Biochemist: This site on BrxF, a P-loop-containing protein of the BREX-3 system from Bacillaceae, mixes acidic, basic and greasy side chains. A binder has to cover the greasy ones without stranding charges away from water. We start with a 64-residue minibinder.

Target sequence: MEDTLLYKIESELKSIHMRRHQLLFVVSESFNRDISFIAKQIGIPNINLNYELSKVLKNIPAKKRHRNVSNSLKQIVREKNSTILVIDHIEILYDPQLQQDPVALLEDISRNYTLIVSWSGKTNGENLVYADQDHVEYYKRDKTDGVILSQ

Starting binder: MKIKKDSDLGWMVRFVKDVAKKVGKKLEEKLEEASEEEFKKYVKIAERYMETEDEEILKEFEKV

Modelled complex:
């Protein structure tokens, strides 16, 4: 329910600035939820990372893209001119050509920015998983300093 | 998928799919069968939507 999720997000945001990693994962494995609606309700910027990062990376020679992901993402975040943001549609980060650890990347950025991140995969309450083990974009993080909000 | 994954155009597939979900299942299905020419048109429409947040732009997918 939209009101319940918004309430939970706002509740977590009250204390998130006290954390080393100001990172909140919103996990919904059973429905097609777009948290950009939440960004509008709170009045903060929203980043579709599949769009924003692909737009930057297409201008970088393919063999150099993996070296430029972190800096590109930091620039995208900085250019929003806000210390708090919603990031959704992060699937590009799982692309093997980019050679990224998506959660580690987001943790690093969340030291200076509050990030509300939509996670389209699964969680057991502690871990973050995307795709099946057979998939080339499979990703599993056993534990994160970020807060996991699941429904 | 007819679009080569490691091409410049292939890098746009994920975000075009994100936009297609907002339009509906019929577009998602058409996207899977799209030619390169059709996909380029979808990319331009999706880019305009992302830059303007104008929901009326989504109707343009019907014309491809």
């Amino acid at each position: 329910m939209e009101d319940t999720l918004l309430y939970k997000i706002e509740s977590e945001l009250k204390s998130i600035h006290m954390r080393r990693h100001q990172l909140l994962f919103v996990v919904s494995e059973s429905f097609n939820r777009d948290i950009s609606f939440i960004a509008k309700q709170i009045g903060i910027p929203n980043i579709n990372l599949n769009y924003e990062l692909s737009k930057v990376l297409k201008n970088i020679p393919a063999k150099k893209r993996h070296r430029n992901v972190s800096n590109s993402l930091k620039q995208i975040v900085r250019e929003k001119n806000s210390t708090i943001l919603v990031i959704d549609h992060i699937e590009i980060l799982y692309d093997p050509q980019l050679q990224q650890d998506p959660v580690a990347l987001l943790e690093d950025i969340s030291r200076n920015y509050t990030l509300i991140v939509s996670w389209s995969g699964k969680t057991n309450g502690e871990n973050l998983v995307y795709a099946d083990q057979d998939h080339v974009e499979y990703y599993k993080r056993d534990k994160t300093d970020g807060v996991i909000l699941s429904q | 998928m007819k679009i080569k994954k490691d091409s410049d155009l292939g890098w746009m597939v994920r975000f075009v799919k994100d936009v297609a979900k907002k339009v509906g299942k019929k577009l998602e299905e058409k996207l899977e069968e799209a030619s390169e020419e059709e996909f380029k048109k979808y990319v331009k429409i999706a880019e305009r939507y992302m830059e303007t947040e104008d929901e009326e732009i989504l109707k343009e997918f019907e014309k491809v």

Structural biologist: All structures and binding outcomes here are computational predictions, and none has been measured. The binder uses mainly its first and third helices, facing a helical stretch of the target around Y51 and K58 and an acidic patch of E91, D95 and E137. Each trial is compared with the incumbent, the best design so far.

Biochemist: The first trial is K to N at position 22, where the binder's lysine forms a salt bridge with the target's D34.

Structural biologist: That design is expected to be a weaker binder. N22 finds no lasting partner, probably because it is shorter and uncharged.

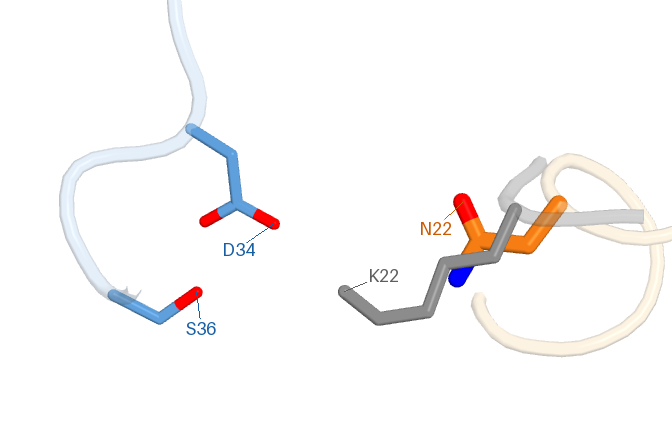
K to N at position 22 beside target D34 and S36, with the old side chain gray, the new one orange and target residues blue. Each close-up shows one of several predicted models, with close polar atoms joined by dashes; the text follows the consensus of the predictions, so the two can differ.

Biochemist: What about E to I at position 51? This third-helix glutamate rests against the target's Y51, hydrogen bonds to it and pairs with K55.

Structural biologist: We expect a much weaker binder. The prediction settles on no reliable arrangement, so there are no new contacts to read. A branched, greasy side chain may fit this polar spot poorly.

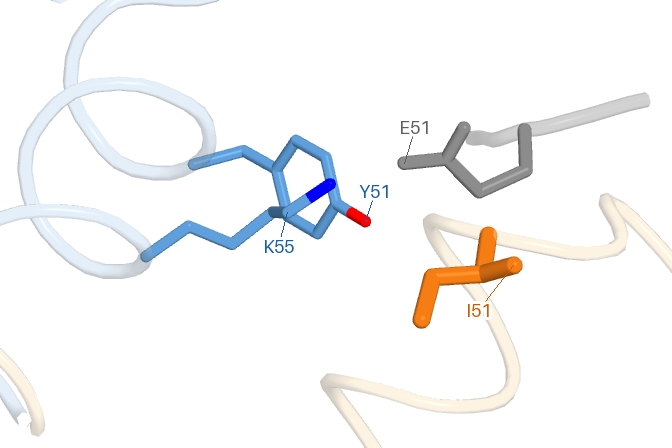
E to I at position 51, with target Y51 and K55.

Biochemist: Next is M to F at position 12, in the first helix. The methionine only grazes the target's S54 and K58.

Structural biologist: This is expected to be a much stronger binder, and it becomes the incumbent. F12 lies against target Y51, S54, K55 and K58, while the binder's neighboring W11 gains contact with S54, L57 and K58. The broad ring probably covers the tyrosine and the lysines' hydrocarbon stems better than a thin methionine does.

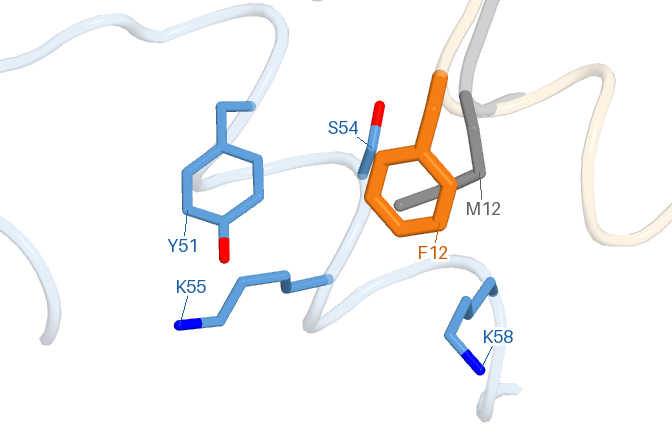
M to F at position 12, with target Y51, S54, K55 and K58.

Biochemist: With F12 in place, take K to P at position 5, D to P at position 8 and R to K at position 48. Only K5 touches the target, brushing D95.

Structural biologist: Together they are expected to make a much weaker binder. P8 skims the target's K58, and the other two make no persistent contact. The prolines might constrain the binder's opening loop, but this trial cannot separate the mutations.

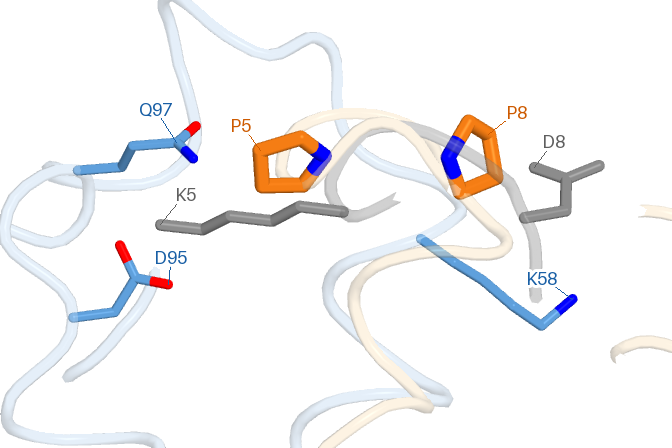
K to P at position 5 and D to P at position 8, with target K58, D95 and Q97.

Biochemist: And D to P at position 8 alone? The aspartate has no regular partner in the incumbent.

Structural biologist: Again a much weaker binder is expected, so this mutation alone is enough to do harm. P8 just reaches target K58, which explains little. Perhaps aspartate helps shape the turn into the first helix, or offsets the basic surface nearby.

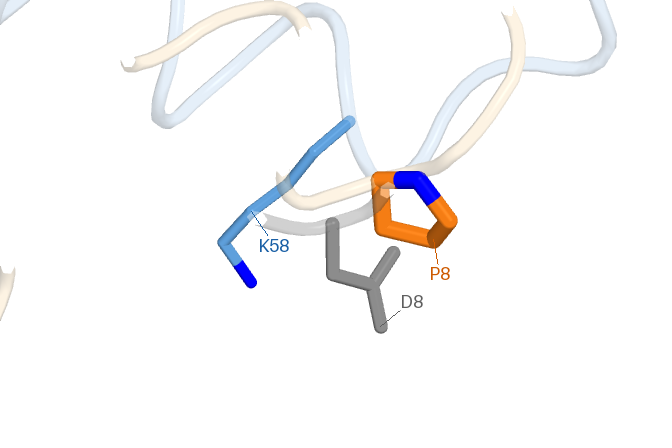
D to P at position 8, with target K58.

Biochemist: Now M to Q at position 50, a third-helix residue in faint contact with the target's N48.

Structural biologist: The expectation is a weaker binder. Q50 hydrogen bonds to N48 and sits against N48 and Y51 of the target, but the binder's D18 loses its own bond to N48, and W11 leaves L57. Added local contacts need not improve the whole interface.

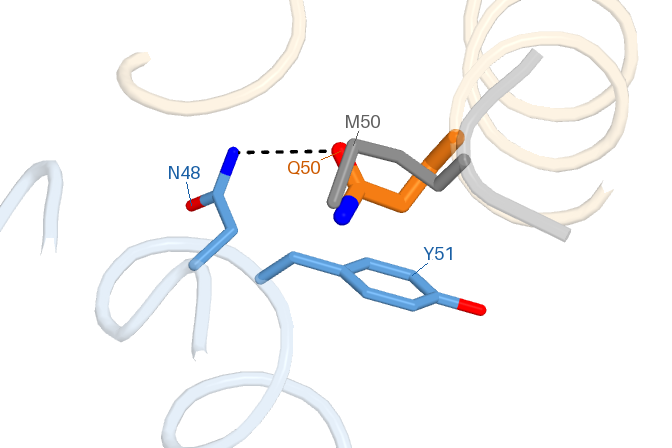
M to Q at position 50, with target N48 and Y51.

Biochemist: Consider F to E at position 12, K to R at position 22 and E to V at position 47. F12 covers the patch from target Y51 to K58, K22 engages D34 and S36, and E47 leans on and hydrogen bonds to Y51.

Structural biologist: That combination is expected to be a weaker binder. E12 trades the ring's packing for a salt bridge with K58. R22 keeps the lysine's partners but sits near the target's like-charged K40, and V47 hardly reaches Y51. Lost cover over that tyrosine is plausible as a cause, though no mutation is isolated.

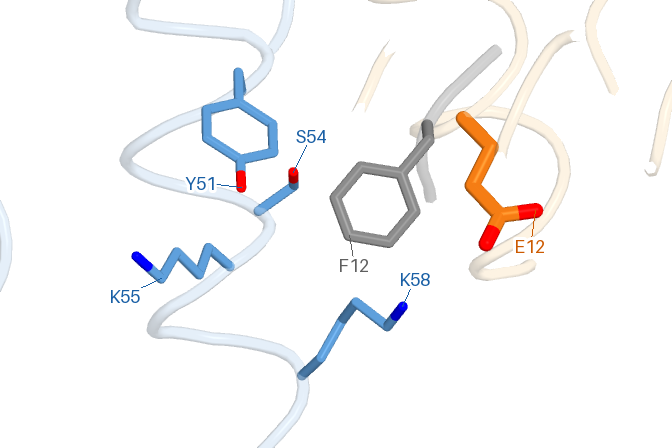
F to E at position 12, with target Y51, S54, K55 and K58.

Biochemist: What of L to Y at position 9, a loop residue with no settled target contact?

Structural biologist: It is expected to give a weaker binder. Y9 finds no partner either. Hydrogen bonds from binder D18 and E47 disappear, but the contacts do not show why.

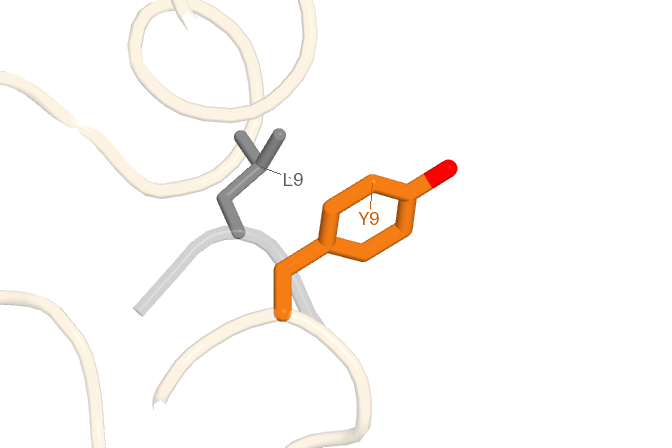
L to Y at position 9, with no target residue close enough to draw.

Biochemist: Then E to D at position 47, whose glutamate packs against the target's Y51 and hydrogen bonds to it.

Structural biologist: A much weaker binder is expected. D47 keeps the hydrogen bond and adds a salt bridge with K55, yet both it and F12 stop packing against Y51. The shorter side chain may disturb how the binder wraps that ring.

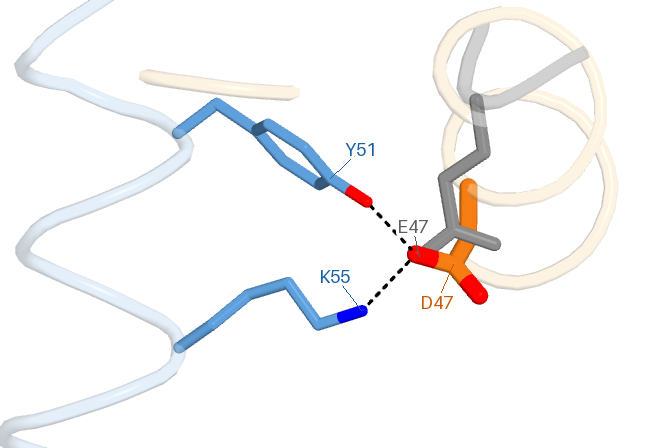
E to D at position 47, with target Y51 and K55.

Biochemist: How does R to H at position 14 fare? From the first helix, the arginine lies along target N50, E91 and I92 and forms salt bridges with D95 and E137.

Structural biologist: It is expected to be a much weaker binder. H14 still touches N50 and E91 and hydrogen bonds to E137, but the salt bridges go. Short and mostly neutral, histidine probably serves this acidic patch poorly.

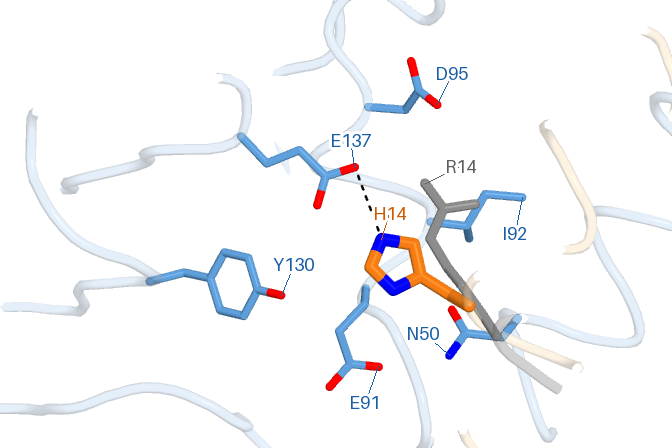
R to H at position 14, with target N50, E91, I92, D95 and E137.

Biochemist: Another trial joins L to Y at position 9, W to P at position 11 and M to Q at position 50. L9 has no partner and M50 grazes target N48. W11 contacts S54, L57, K58, R65 and I92, with a backbone hydrogen bond to S54.

Structural biologist: This one is expected to be a stronger binder, and all three mutations pass into the new incumbent. P11 keeps the backbone bond and packs against S54, L57 and R65. Y9 now rests on K58, and Q50 engages target N48 and Y51. In the binder's loop, D6 reaches A62 and S7 makes a backbone hydrogen bond to R65, although K22 loses D34.

Y9 and Q50 each fared worse alone, so context matters. Proline often suits the start of a helix, and removing the bulky tryptophan may let the loop approach, but P11 is never tested by itself.

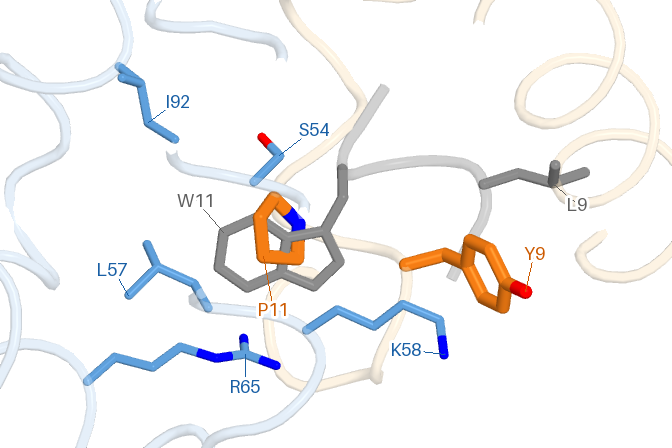
W to P at position 11 and L to Y at position 9, with target S54, L57, K58, R65 and I92.

Biochemist: From there, take D to Y at position 8, E to Y at position 47 and E to Q at position 51. D8 lightly touches target K58 and R65, both glutamates lie against Y51, and E51 also pairs with K55.

Structural biologist: The result is expected to be a much weaker binder, with no trustworthy bound arrangement. Removing three negative charges opposite a basic surface could be the reason, but the blame cannot be divided.

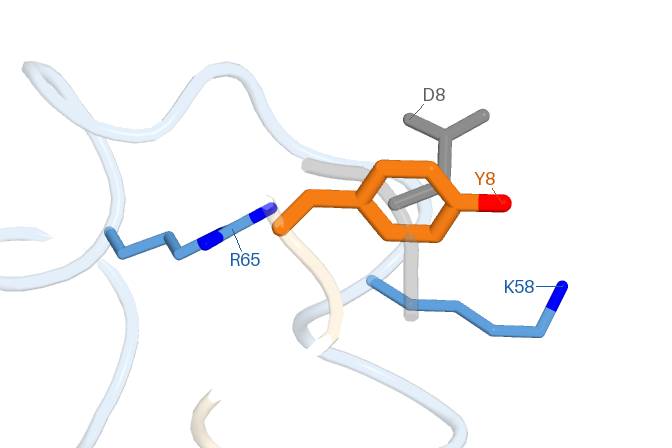
D to Y at position 8, with target K58 and R65.

Biochemist: Now R to Q at position 14, E to Y at position 47 and E to Y at position 53. R14 occupies the acidic patch, E47 touches target Y51, and E53, in a loop, pairs with K40.

Structural biologist: Here we expect a weaker binder. The pose shifts, Q14 keeps only E91, and Y53 has no stable contact. Y47 packs against target Y51 and K55 and hydrogen bonds to S54 and the K55 backbone. The lost salt bridges may outweigh those gains.

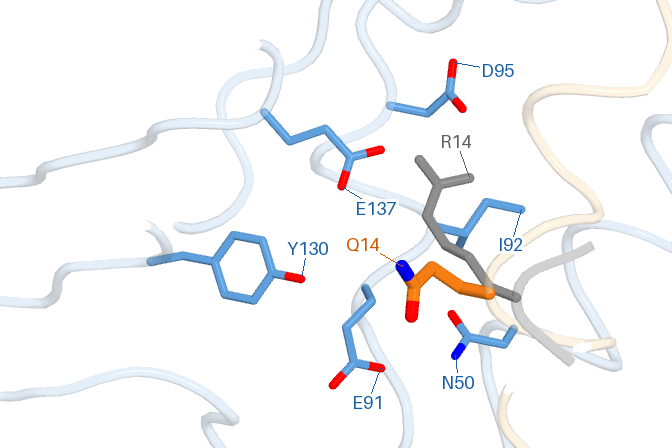
R to Q at position 14, with target N50, E91, I92, D95 and E137.

Biochemist: What about D to A at position 8, P to E at position 11 and E to D at position 53? D8 skims target K58 and R65, P11 sits on S54, L57 and R65, and E53 pairs with K40.

Structural biologist: A much weaker binder is the expectation. A8 brushes K58, D53 keeps K40, and E11 gains a salt bridge with R65 but loses L57. Binder S7 and Y9 also let go of the target, suggesting an unsettled loop, though the individual effects are unknown.

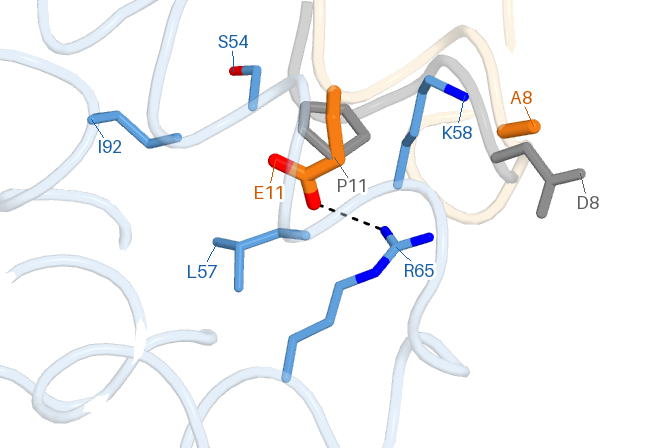
P to E at position 11 and D to A at position 8, with target S54, L57, K58, R65 and I92.

Biochemist: Next, F to Y at position 12, the ring against target Y51, S54, K55 and K58.

Structural biologist: It is expected to be about as strong a binder as the incumbent, which keeps F12. Y12 covers the same residues, so the ring seems to matter and the added hydroxyl is tolerated.

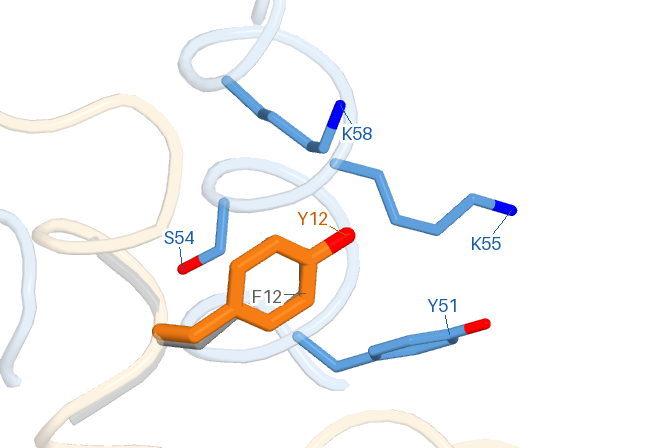
F to Y at position 12, with target Y51, S54, K55 and K58.

Biochemist: And E to S at position 51, where the glutamate meets target Y51 and K55?

Structural biologist: We expect an equally strong binder, more or less, and E51 stays. S51 holds no steady contact, so the salt bridge looks dispensable here. The earlier isoleucine result may therefore reflect shape or greasiness, though it arose in a different background.

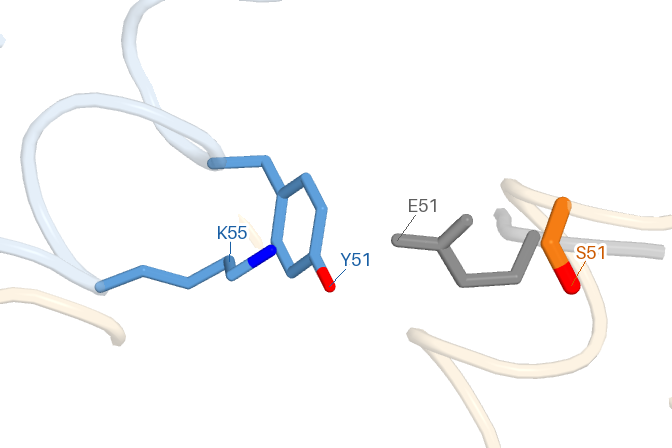
E to S at position 51, with target Y51 and K55.

Biochemist: Then R to K at position 14, the arginine bridging to target D95 and E137.

Structural biologist: Expected binding is essentially unchanged, and R14 remains. K14 packs against N50 and E91, hydrogen bonds to the E91 backbone and keeps the E137 salt bridge. Set beside histidine, this suggests that a long, positive side chain is what counts.

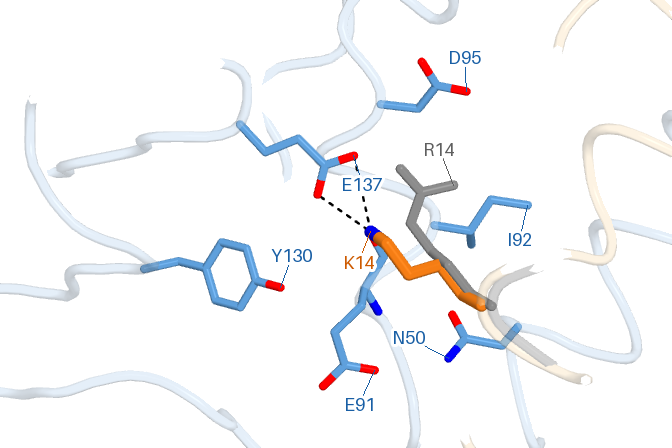
R to K at position 14, with target N50, E91, I92, D95 and E137.

Biochemist: Take F to E at position 12, R to P at position 14 and E to P at position 53. These residues meet the target's Y51 patch, acidic patch and K40, respectively.

Structural biologist: That design is expected to be a weaker binder. E12 contacts only K58, with a salt bridge, P14 touches N50 and I92, and P53 has no partner. Losing the ring and the positive charge probably both contribute, and proline may strain the helix.

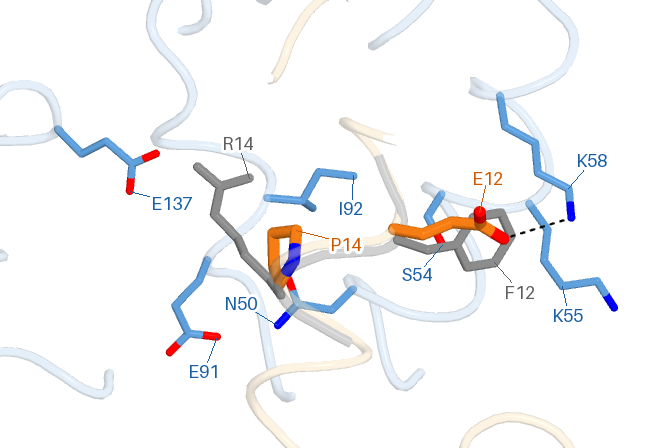
R to P at position 14 and F to E at position 12, with target N50, S54, K55, K58, E91, I92 and E137.

Biochemist: Which design is best overall?

Structural biologist: The one carrying Y9, P11, F12 and Q50. It is expected to be a much stronger binder than the start, and its interface is confidently predicted.

Final binder: MKIKKDSDYGPFVRFVKDVAKKVGKKLEEKLEEASEEEFKKYVKIAERYQETEDEEILKEFEKV

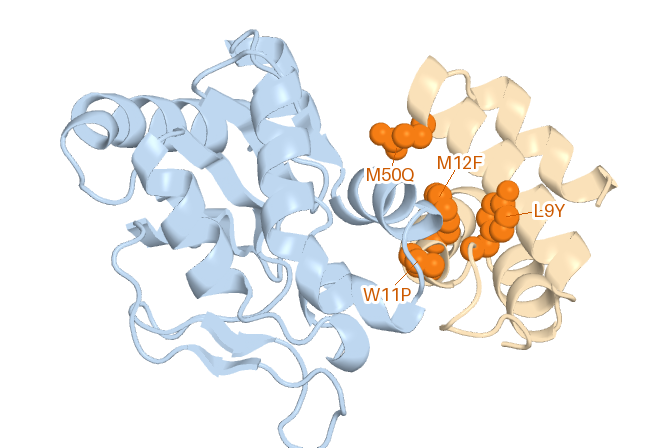
The whole final complex, with the target pale blue, the binder pale orange and side chains that differ from the start as orange spheres.

Biochemist: So what does this target want from a binder?

Structural biologist: The predictions favor an aromatic ring, F or Y, at binder position 12, over target Y51, S54, K55 and K58. They favor a long, positive R or K at position 14, reaching toward E91 and E137. Binder F15 and E47 also pack against the target's Y51, and D18 hydrogen bonds to N50 and H89, although positions 15 and 18 are never varied. Y9, P11 and Q50 are favored as a set, and position 51 accepts E or S.

They disfavor histidine at 14, aspartate at 47, isoleucine at 51, proline at 8 and, in the starting design, asparagine at 22. Every design that replaces D8 fares much worse, despite its sparse contacts. Above all, they discourage trading packing for a new salt bridge, since the designs that do so at positions 11, 12 or 47 are all expected to be weaker binders.